# Designing a minibinder against a sporulation related domain-containing protein

The target is a sporulation related domain-containing protein from Micromonosporaceae.

Target sequence: MPAAEGSWHPRTVNDESGTPPPGYREPALAWAVEYTDERDPGSRFQAGAFTTEAQAQKLLDQLVASGRHEDLWINMIPVHETVEDWEWDR

Starting minibinder sequence: MSLDRKEEIFAAMFDKVRSGMSLPDALEEVVEEFNITSEEKKELEKILGEAAKQVEDLYDKDGEMSRRQFDYAVMNRALYLVRKAKQ

Computed backbone of the complex, before any changes:
Amino acid sequence: MPAAEGSWHPRTVNDESGTPPPGYREPALAWAVEYTDERDPGSRFQAGAFTTEAQAQKLLDQLVASGRHEDLWINMIPVHETVEDWEWDR
Amino acid sequence: MSLDRKEEIFAAMFDKVRSGMSLPDALEEVVEEFNITSEEKKELEKILGEAAKQVEDLYDKDGEMSRRQFDYAVMNRALYLVRKAKQ
């Protein structure tokens, strides 16, 4: 697989249509602050979710400063009104 | 290319991805906007590829993220990698 021709984006390469179906609605976005626990390394836990990225970042910064959490990051979560809209965005 | 320039370019790409643009399209836009050479583009793509692999390994092992969710995560990780390299 050539490294320079979109191999770094295996799931985003095939959306060639570009036009969403009739009635498609842009998803709302939520920003969740997530972390892991070394005692359960396969799990992910949510510290909180917010309607703005800025508030998620604020919480993430506070938790980083506390030093009590591992692998803190922000997960952007699209919230679709319908399964059909979710399927289009996959 | 300097790490400061990489950070500036990735920040611009991230804003485009936040607005819903695909990562490949965002890359092509910044190539034009920043007069990025072919060699510089390969440097950026290498970091993007490492970021994408890390997103898959750390956050999306089941492949359940949507394209938009995945592109956001990749840009977030790419910026993290550049910023870490500057330390």

All structures and effects on binding described here come from computer prediction, not from laboratory measurement.

## The surface around the target's Glu53, Trp73 and Met76

Round 1 puts glutamate in place of the binder's Arg18 and glycine in place of Arg68. Arg18 forms a salt bridge with the target's Glu53, while Arg68 pairs with the target's Glu26 and lies against Leu29 and Met76. The pair of edits is predicted to be very harmful, and the model finds no reliable placement for the binder. Two positive charges facing acidic residues are gone, and glycine may also weaken helix 4, but these effects cannot be separated.

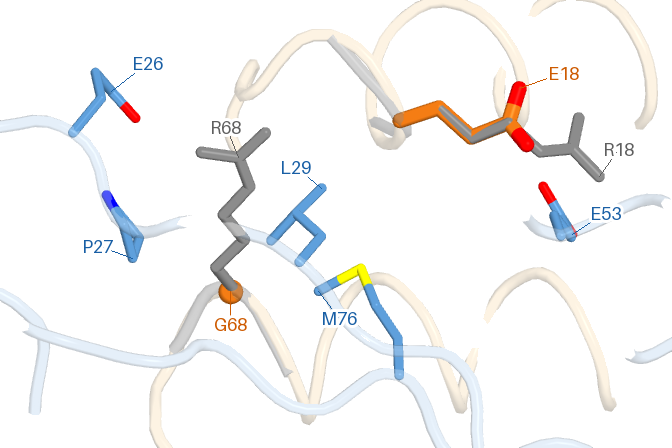
Glycine in place of Arg68 and glutamate in place of Arg18, overlaid on the earlier pose near the target's Glu26, Leu29, Glu53 and Met76, with old side chains gray, new ones orange and target residues blue. Here and below, any dashes link polar atoms that lie close in one sampled model; the description keeps to bonds found in a majority of the models.

Round 2 introduces glutamate in place of Lys61, alanine in place of Ser66 and lysine in place of Tyr72. The first two are loop residues that only graze the target. Tyr72, on helix 4, rests against the target's Trp31, Glu53 and Met76 and hydrogen-bonds to Glu53. Predicted affinity is far lower, with no trustworthy pose. Loss of the tyrosine is the likeliest cause, since a flexible lysine cannot reproduce a broad aromatic face.

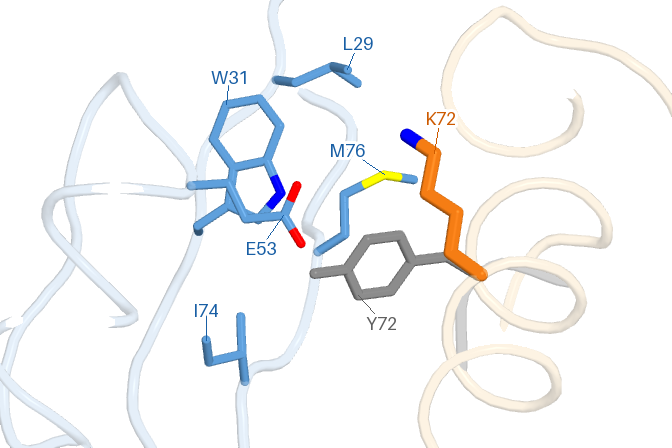
Lysine in place of Tyr72, overlaid on the earlier pose beside the target's Trp31, Glu53 and Met76.

Round 3 has a single edit, isoleucine in place of Gln69, which hydrogen-bonds to the target's Asn75 and touches Pro78. The edit is predicted to impair binding, and the binder's position becomes uncertain. Isoleucine has no amide to offer Asn75, and its branch near the backbone may fit poorly.

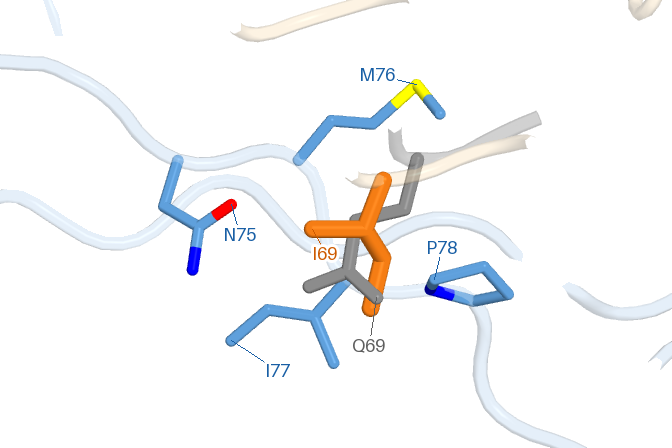
Isoleucine in place of Gln69, near the target's Asn75, Met76 and Pro78.

In round 4, proline goes in place of Tyr59, a loop residue lying against the target's Trp73. This is computed to be unfavorable, and no dependable pose emerges. Proline removes the aromatic contact and restricts the backbone, either of which could be responsible.

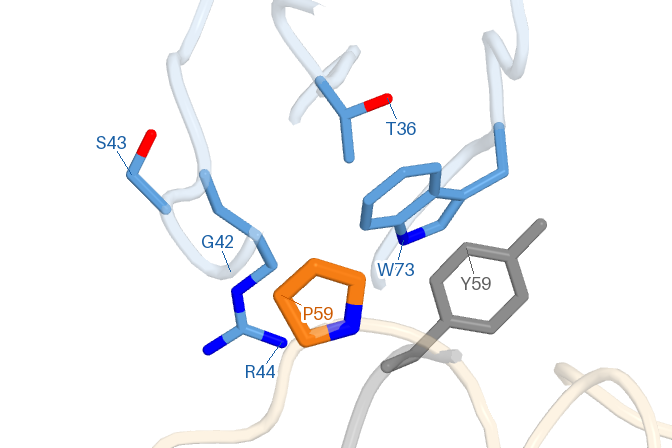
Proline in place of Tyr59, near the target's Arg44 and Trp73.

Round 5 combines lysine in place of Arg18, the partner of the target's Glu53, with phenylalanine in place of Leu23, which touches the target's Trp8 and His9. Predicted affinity is essentially unchanged, and the starting design is retained. In a shifted pose, Lys18 keeps the salt bridge and reaches the target's Leu29 and Met76, while Phe23 meets Trp8 and Pro10. Contacts elsewhere are both gained and lost. Preserving charge at one position and hydrophobicity at the other probably explains the tolerance.

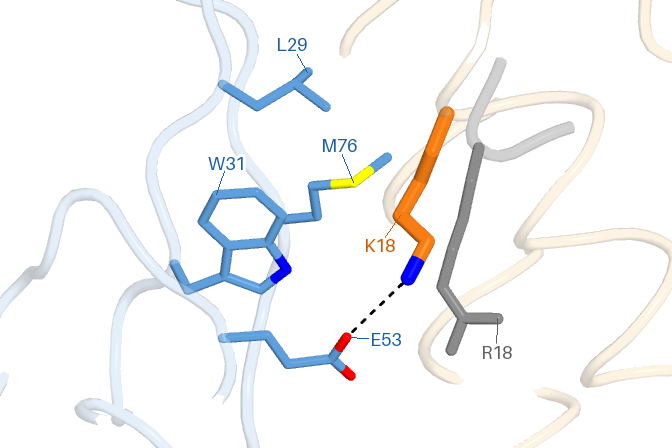
Lysine in place of Arg18, among the target's Leu29, Trp31, Glu53 and Met76.

Round 6 places serine in place of Ala52, which just brushes the target's Trp8, and isoleucine in place of Tyr72, the ring beside the target's Trp31, Glu53 and Met76. The combination is predicted to impair binding severely, leaving no credible pose. Isoleucine is hydrophobic but short and without a hydroxyl, so hydrophobicity alone may not be enough here.

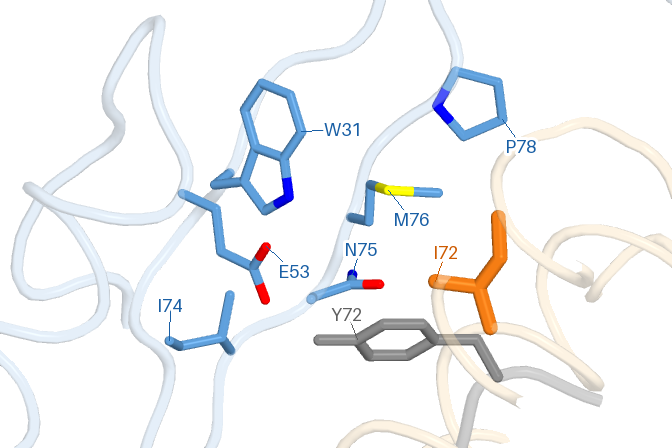
Isoleucine in place of Tyr72, near the target's Trp31, Glu53 and Met76.

Round 7 has glutamate in place of Asp62, which makes no lasting contact with the target, and glutamine in place of Tyr72 at the same Trp31, Glu53 and Met76 patch. The result is computed to be highly unfavorable, again without a reliable pose. Glutamine can hydrogen-bond but has no ring. Although each Tyr72 replacement comes with other edits, the pattern suggests that this site needs a large, flat side chain.

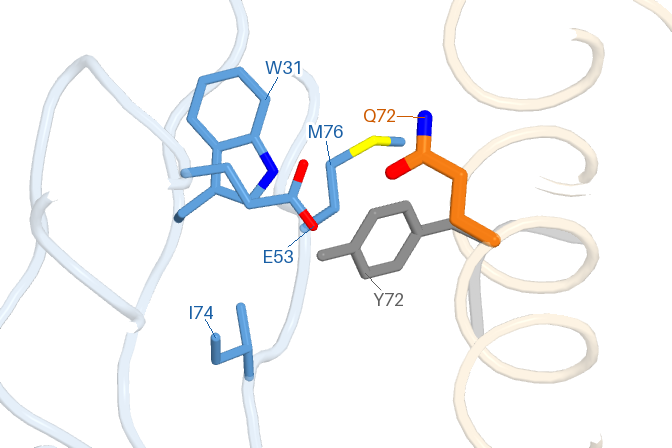
Glutamine in place of Tyr72, overlaid on the earlier pose beside the target's Trp31, Glu53 and Met76.

## The target's two terminal segments

Round 8 brings leucine in place of Asp71 and phenylalanine in place of Tyr80, both on helix 4. Asp71 barely reaches the target's His9, and Tyr80 has no consistent contact. The edits are predicted to improve binding, and this variant becomes the best design so far. Leu71 now sits against the target's Thr12, and Phe80 against Trp73. As the pose shifts, the binder's Phe14 meets the target's Met76 and Leu23 forms a backbone hydrogen bond with Thr12, while Arg18 leaves the target's Glu53. Less polar side chains may allow closer packing, though neither edit can be credited alone. The original Arg18 salt bridge appears dispensable in this pose.

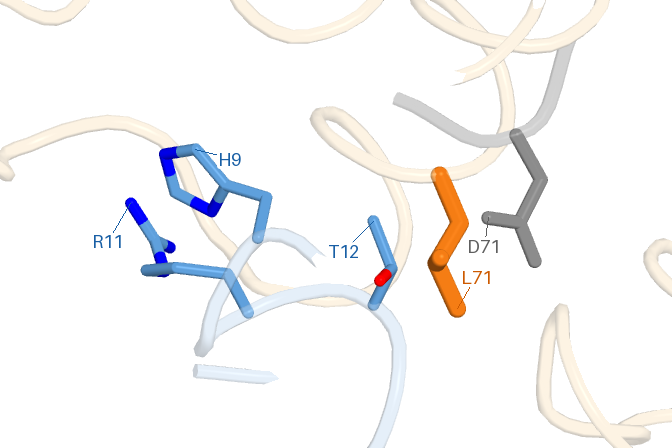
Leucine in place of Asp71, beside the target's His9, Arg11 and Thr12.

Round 9 makes aspartate in place of Glu28 and leucine in place of Arg67 its two edits. Glu28 has no stable contact with the target, whereas Arg67 hydrogen-bonds to the backbone of the target's Asp89 and Arg90. Predicted affinity is much lower than for the best design so far, and the binder cannot be placed with confidence. Leucine keeps its backbone groups but lacks a polar, positive tip, which may matter at this end of the target.

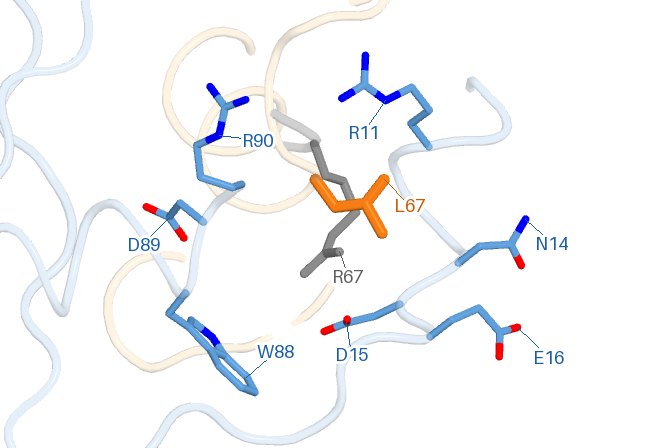
Leucine in place of Arg67, near the target's Glu16, Asp89 and Arg90.

Round 10 edits the loop before helix 4, with leucine in place of Glu64 and isoleucine in place of Ser66. Glu64 skims the target's Trp86 and Arg90, and Ser66 lies against Arg90. The pair is predicted to be helpful and is carried forward. Ile66 contacts both Trp86 and Arg90, while Leu64 only grazes the target's Arg11. The binder's Glu56 gains contact with the target's His9, and Arg68 loses its salt bridge to the target's Glu26. Covering the tryptophan with a nonpolar side chain is a plausible source of the gain, although the two edits are not tested apart.

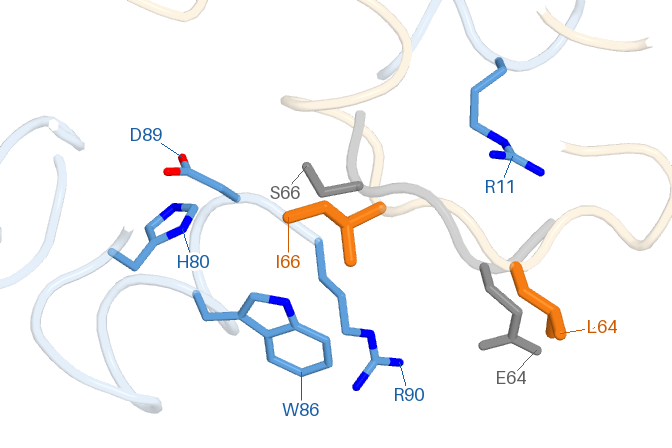
Isoleucine in place of Ser66 and leucine in place of Glu64, near the target's Arg11, Trp86 and Arg90.

## Helix 4 and its neighbors

Round 11 introduces glutamine in place of Ala52, leucine in place of Gln69 and leucine in place of Phe70. Ala52 now touches the target's His9, Gln69 touches Pro78, and Phe70 spans His9, Arg11 and Thr12. The set is predicted to be very harmful, and no convincing pose remains. Glutamine may crowd His9, the smaller leucine may cover less than the ring at position 70, and position 69 again loses its amide. Any of these could contribute.

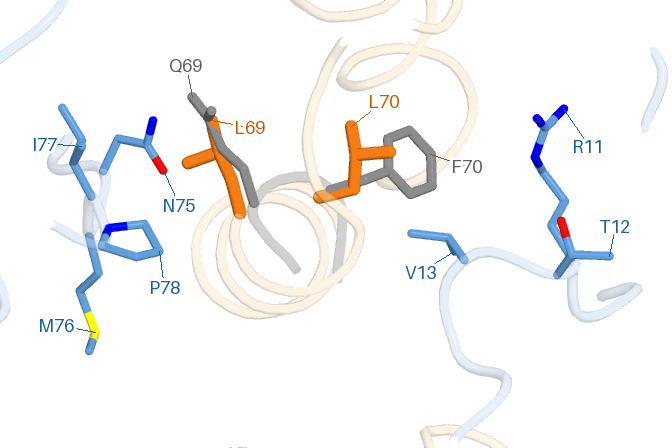
Leucine in place of Gln69 and of Phe70, near the target's Arg11, Thr12, Asn75 and Pro78.

Round 12 puts serine in place of Asn76 in the binder. The asparagine rests on the target's Trp73 and hydrogen-bonds to Asn75 and the backbone of Ile74. Predicted affinity is higher, so the serine is kept. Ser76 contacts the target's Trp73 and Asn75 and hydrogen-bonds to the backbone of Met76. The binder's Tyr72 gains contact with the target's Met76 and Ile77, and Phe14 with Leu29. A smaller polar residue probably lets the helix settle closer to this strand, improving the packing of other residues.

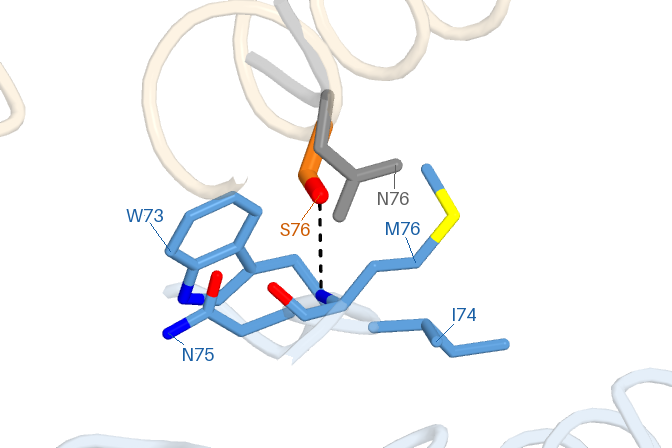
Serine in place of the binder's Asn76, against the target's Trp73, Ile74, Asn75 and Met76.

Round 13 combines histidine in place of Ser22, valine in place of Arg68 and tryptophan in place of Val74. Ser22 touches the target's Val13, and Val74 brushes Thr12. Arg68 at this stage forms salt bridges with the target's Glu26 and Asp89, hydrogen-bonds to Tyr24 and the Asp89 backbone, and lies against Pro27 and Pro78. The edits are computed to be unfavorable. The binder adopts a different pose, with Val68 against the target's Trp8, Pro10, Val13 and Met76, His22 scarcely in contact, and Trp74 without a steady partner. Losing the arginine's polar network may be what releases the earlier pose.

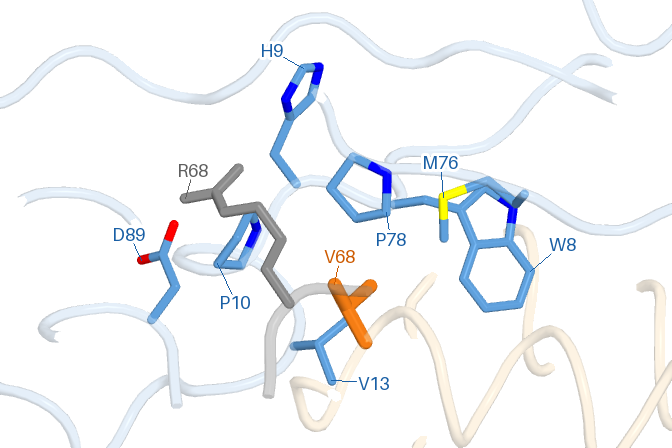
Valine in place of Arg68, with the target's Trp8, Pro10, Val13, Met76 and Asp89.

In round 14 the edits are valine in place of Leu58, which skims the target's Arg44 and Asp71, and threonine in place of Tyr72, which now covers the target's Leu29, Met76, Ile77 and Pro78. They are predicted to impair binding greatly. Val58 still grazes Arg44, but Thr72 reaches only Met76, and the binder's Phe14 loses the target's Leu29 and Met76. Threonine seems too small to fill this hydrophobic patch, consistent with the other Tyr72 variants.

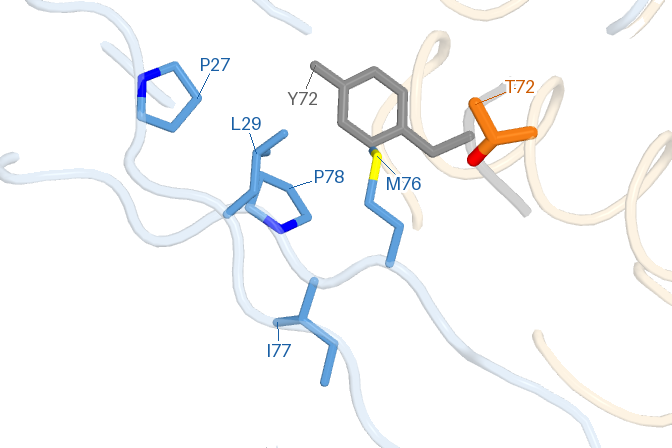
Threonine in place of Tyr72, beside the target's Leu29, Met76, Ile77 and Pro78.

## The target's segment from Trp8 to Val13 and its surroundings

Round 15 brings phenylalanine in place of Leu48, tyrosine in place of Phe70 and histidine in place of Phe80. Leu48 contacts the target's Trp8, Phe70 lies across His9, Arg11 and Thr12, and Phe80 meets Trp73. Together the edits are predicted to be helpful, giving a new best design so far. Phe48 and His80 keep their tryptophan partners, and Tyr70 holds Arg11 and Thr12 while hydrogen-bonding to His9. The binder's Arg18 also gains a salt bridge with the target's Glu26. Keeping a ring while adding a hydroxyl is an attractive explanation, but the three edits share the credit.

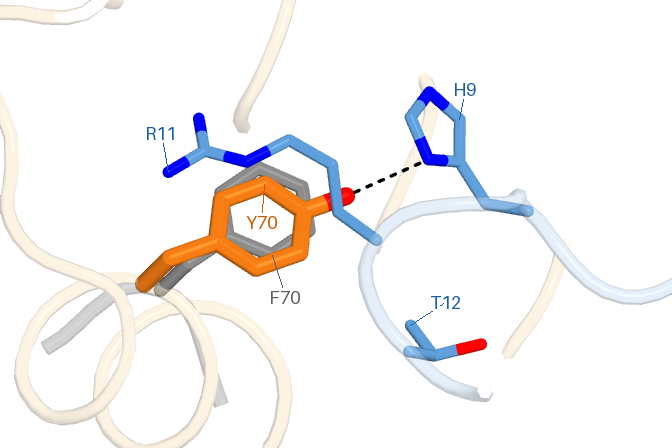
Tyrosine in place of Phe70, beside the target's His9, Arg11 and Thr12.

Round 16 has only glutamate in place of Arg67, whose backbone hydrogen-bonds to that of the target's Asp89. The edit is predicted to be harmful. Glu67 loses that bond and merely brushes the target's Arg11, Val13, Asn14, Asp89 and Arg90, while the binder's Leu23 parts from the target's Thr12. Since the lost bond belongs to the backbone, the effect is probably indirect. A positive side chain may help hold this segment near the acidic Asp89, a role that neither glutamate nor the earlier leucine can fill.

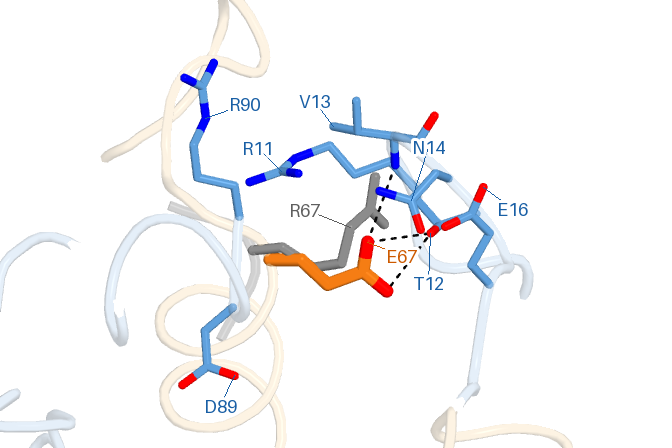
Glutamate in place of Arg67, near the target's Arg11, Asn14, Asp89 and Arg90.

Round 17 introduces leucine in place of Phe14, valine in place of Leu23 and serine in place of Glu56. Phe14 covers the target's Leu29 and Met76, Leu23 spans Trp8 and Thr12, and Glu56 touches His9. Predicted affinity is far lower. Leu14 keeps only Met76, Val23 keeps only Trp8, and Ser56 has no lasting contact. The salt bridge from the binder's Arg18 to the target's Glu26 is also lost. All three side chains shrink, which likely loosens several parts of the interface at once.

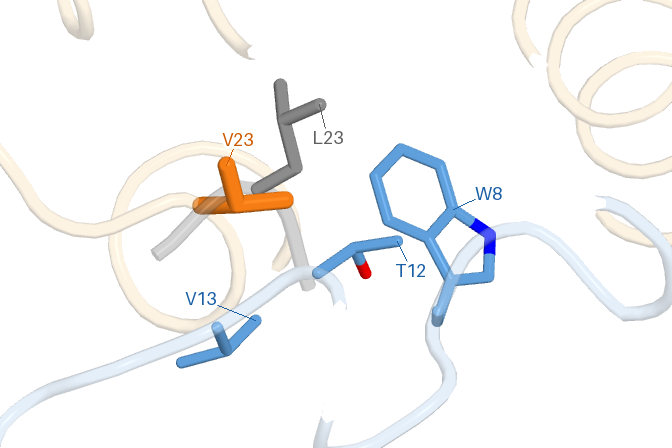
Valine in place of Leu23, near the target's Trp8, Thr12 and Val13.

Round 18 combines phenylalanine in place of Pro24, isoleucine in place of Gln69 and tryptophan in place of Leu71. Pro24 sits against the target's Trp8 and Val13, Gln69 touches Pro78, and Leu71 now only grazes Thr12. The set is computed to be strongly unfavorable. Phe24 keeps Trp8 alone, Ile69 keeps Pro78, and Trp71 reaches Trp8 and Val13. However, the binder's Leu23 loses the target's Thr12, and Arg18 loses Glu26. The two bulky rings may displace their neighbors, and isoleucine at position 69 is already predicted to be harmful by itself in the starting design.

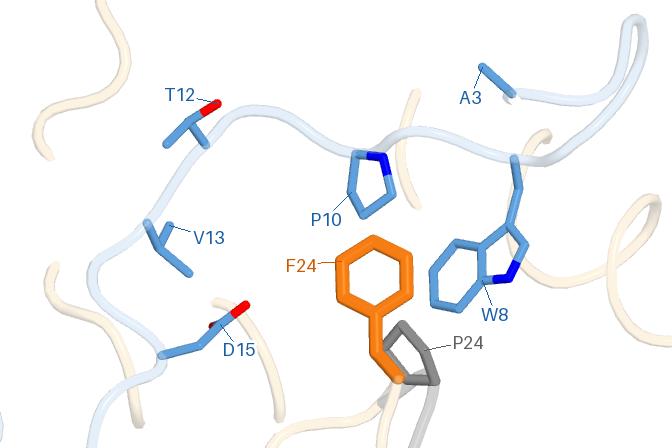
Phenylalanine in place of Pro24, near the target's Trp8, Pro10 and Val13.

Round 19 puts alanine in place of Leu23, which contacts the target's Trp8 and Thr12, and glycine in place of Tyr70, which engages His9, Arg11 and Thr12. The edits are predicted to be very harmful. Neither new residue holds a steady contact, the pose shifts, and the binder's Pro24 and Arg18 lose the target's Trp8 and Glu26, respectively. Removing both side chains probably leaves the target's N-terminal segment with little support.

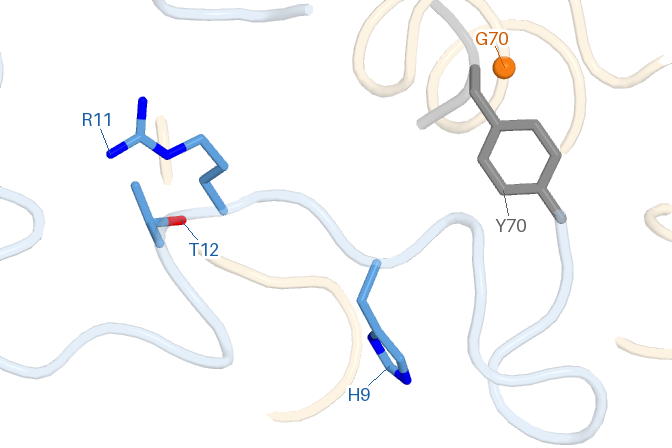
Glycine in place of Tyr70, near the target's His9, Arg11 and Thr12.

## What the predictions favor

The best design overall is that of round 15, which accumulates the edits of rounds 8, 10, 12 and 15. It differs from the start by Phe48, Leu64, Ile66, Tyr70, Leu71, Ser76 and His80. Its predicted affinity is far higher, and its interface is modelled with confidence.

Final sequence: MSLDRKEEIFAAMFDKVRSGMSLPDALEEVVEEFNITSEEKKELEKIFGEAAKQVEDLYDKDGLMIRRQYLYAVMSRALHLVRKAKQ

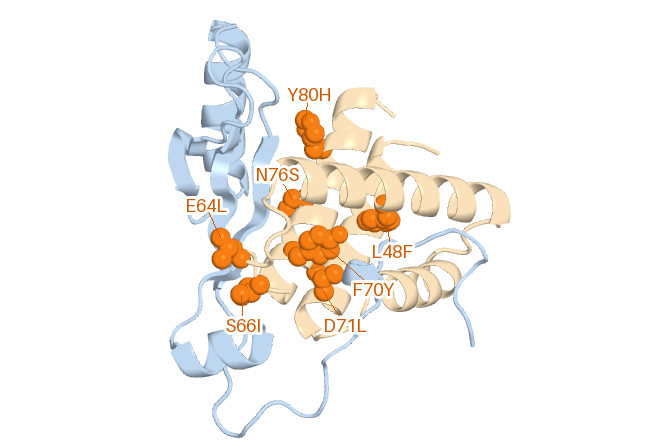
The final complex, with the target pale blue, the binder pale orange and the side chains that differ from the start shown as orange spheres.

The predictions favor a binder built around helix 4. Its Tyr72, supported by Phe14, supplies aromatic cover for the target's Leu29, Met76 and Pro78. Binder position 76 suits a small polar residue that can bond to the target's strand backbone, and position 69 does best with its glutamine. A ring at position 80 meets the target's Trp73, and an aromatic residue at position 59 is preferred to proline.

The target's segment from Trp8 to Val13 calls for well-fitted nonpolar side chains, provided by the binder's Leu23, Pro24, Leu27 and Phe48, with Tyr70 adding both a ring and a hydrogen bond. At the target's other end, the binder's Ile66 covers Trp86. Positive charge is favored at binder positions 67 and 68, near the target's Asp89, and at position 18, near Glu26.

The changes to avoid are replacing the rings at binder positions 70 and 72 with smaller or nonaromatic groups, shortening Leu23, removing those positive charges, and adding bulk at positions 24 and 71 together. Most of these warnings rest on combined edits, so the clearest single-position evidence is for keeping Tyr59, Arg67 and Gln69 and for choosing serine over asparagine at position 76.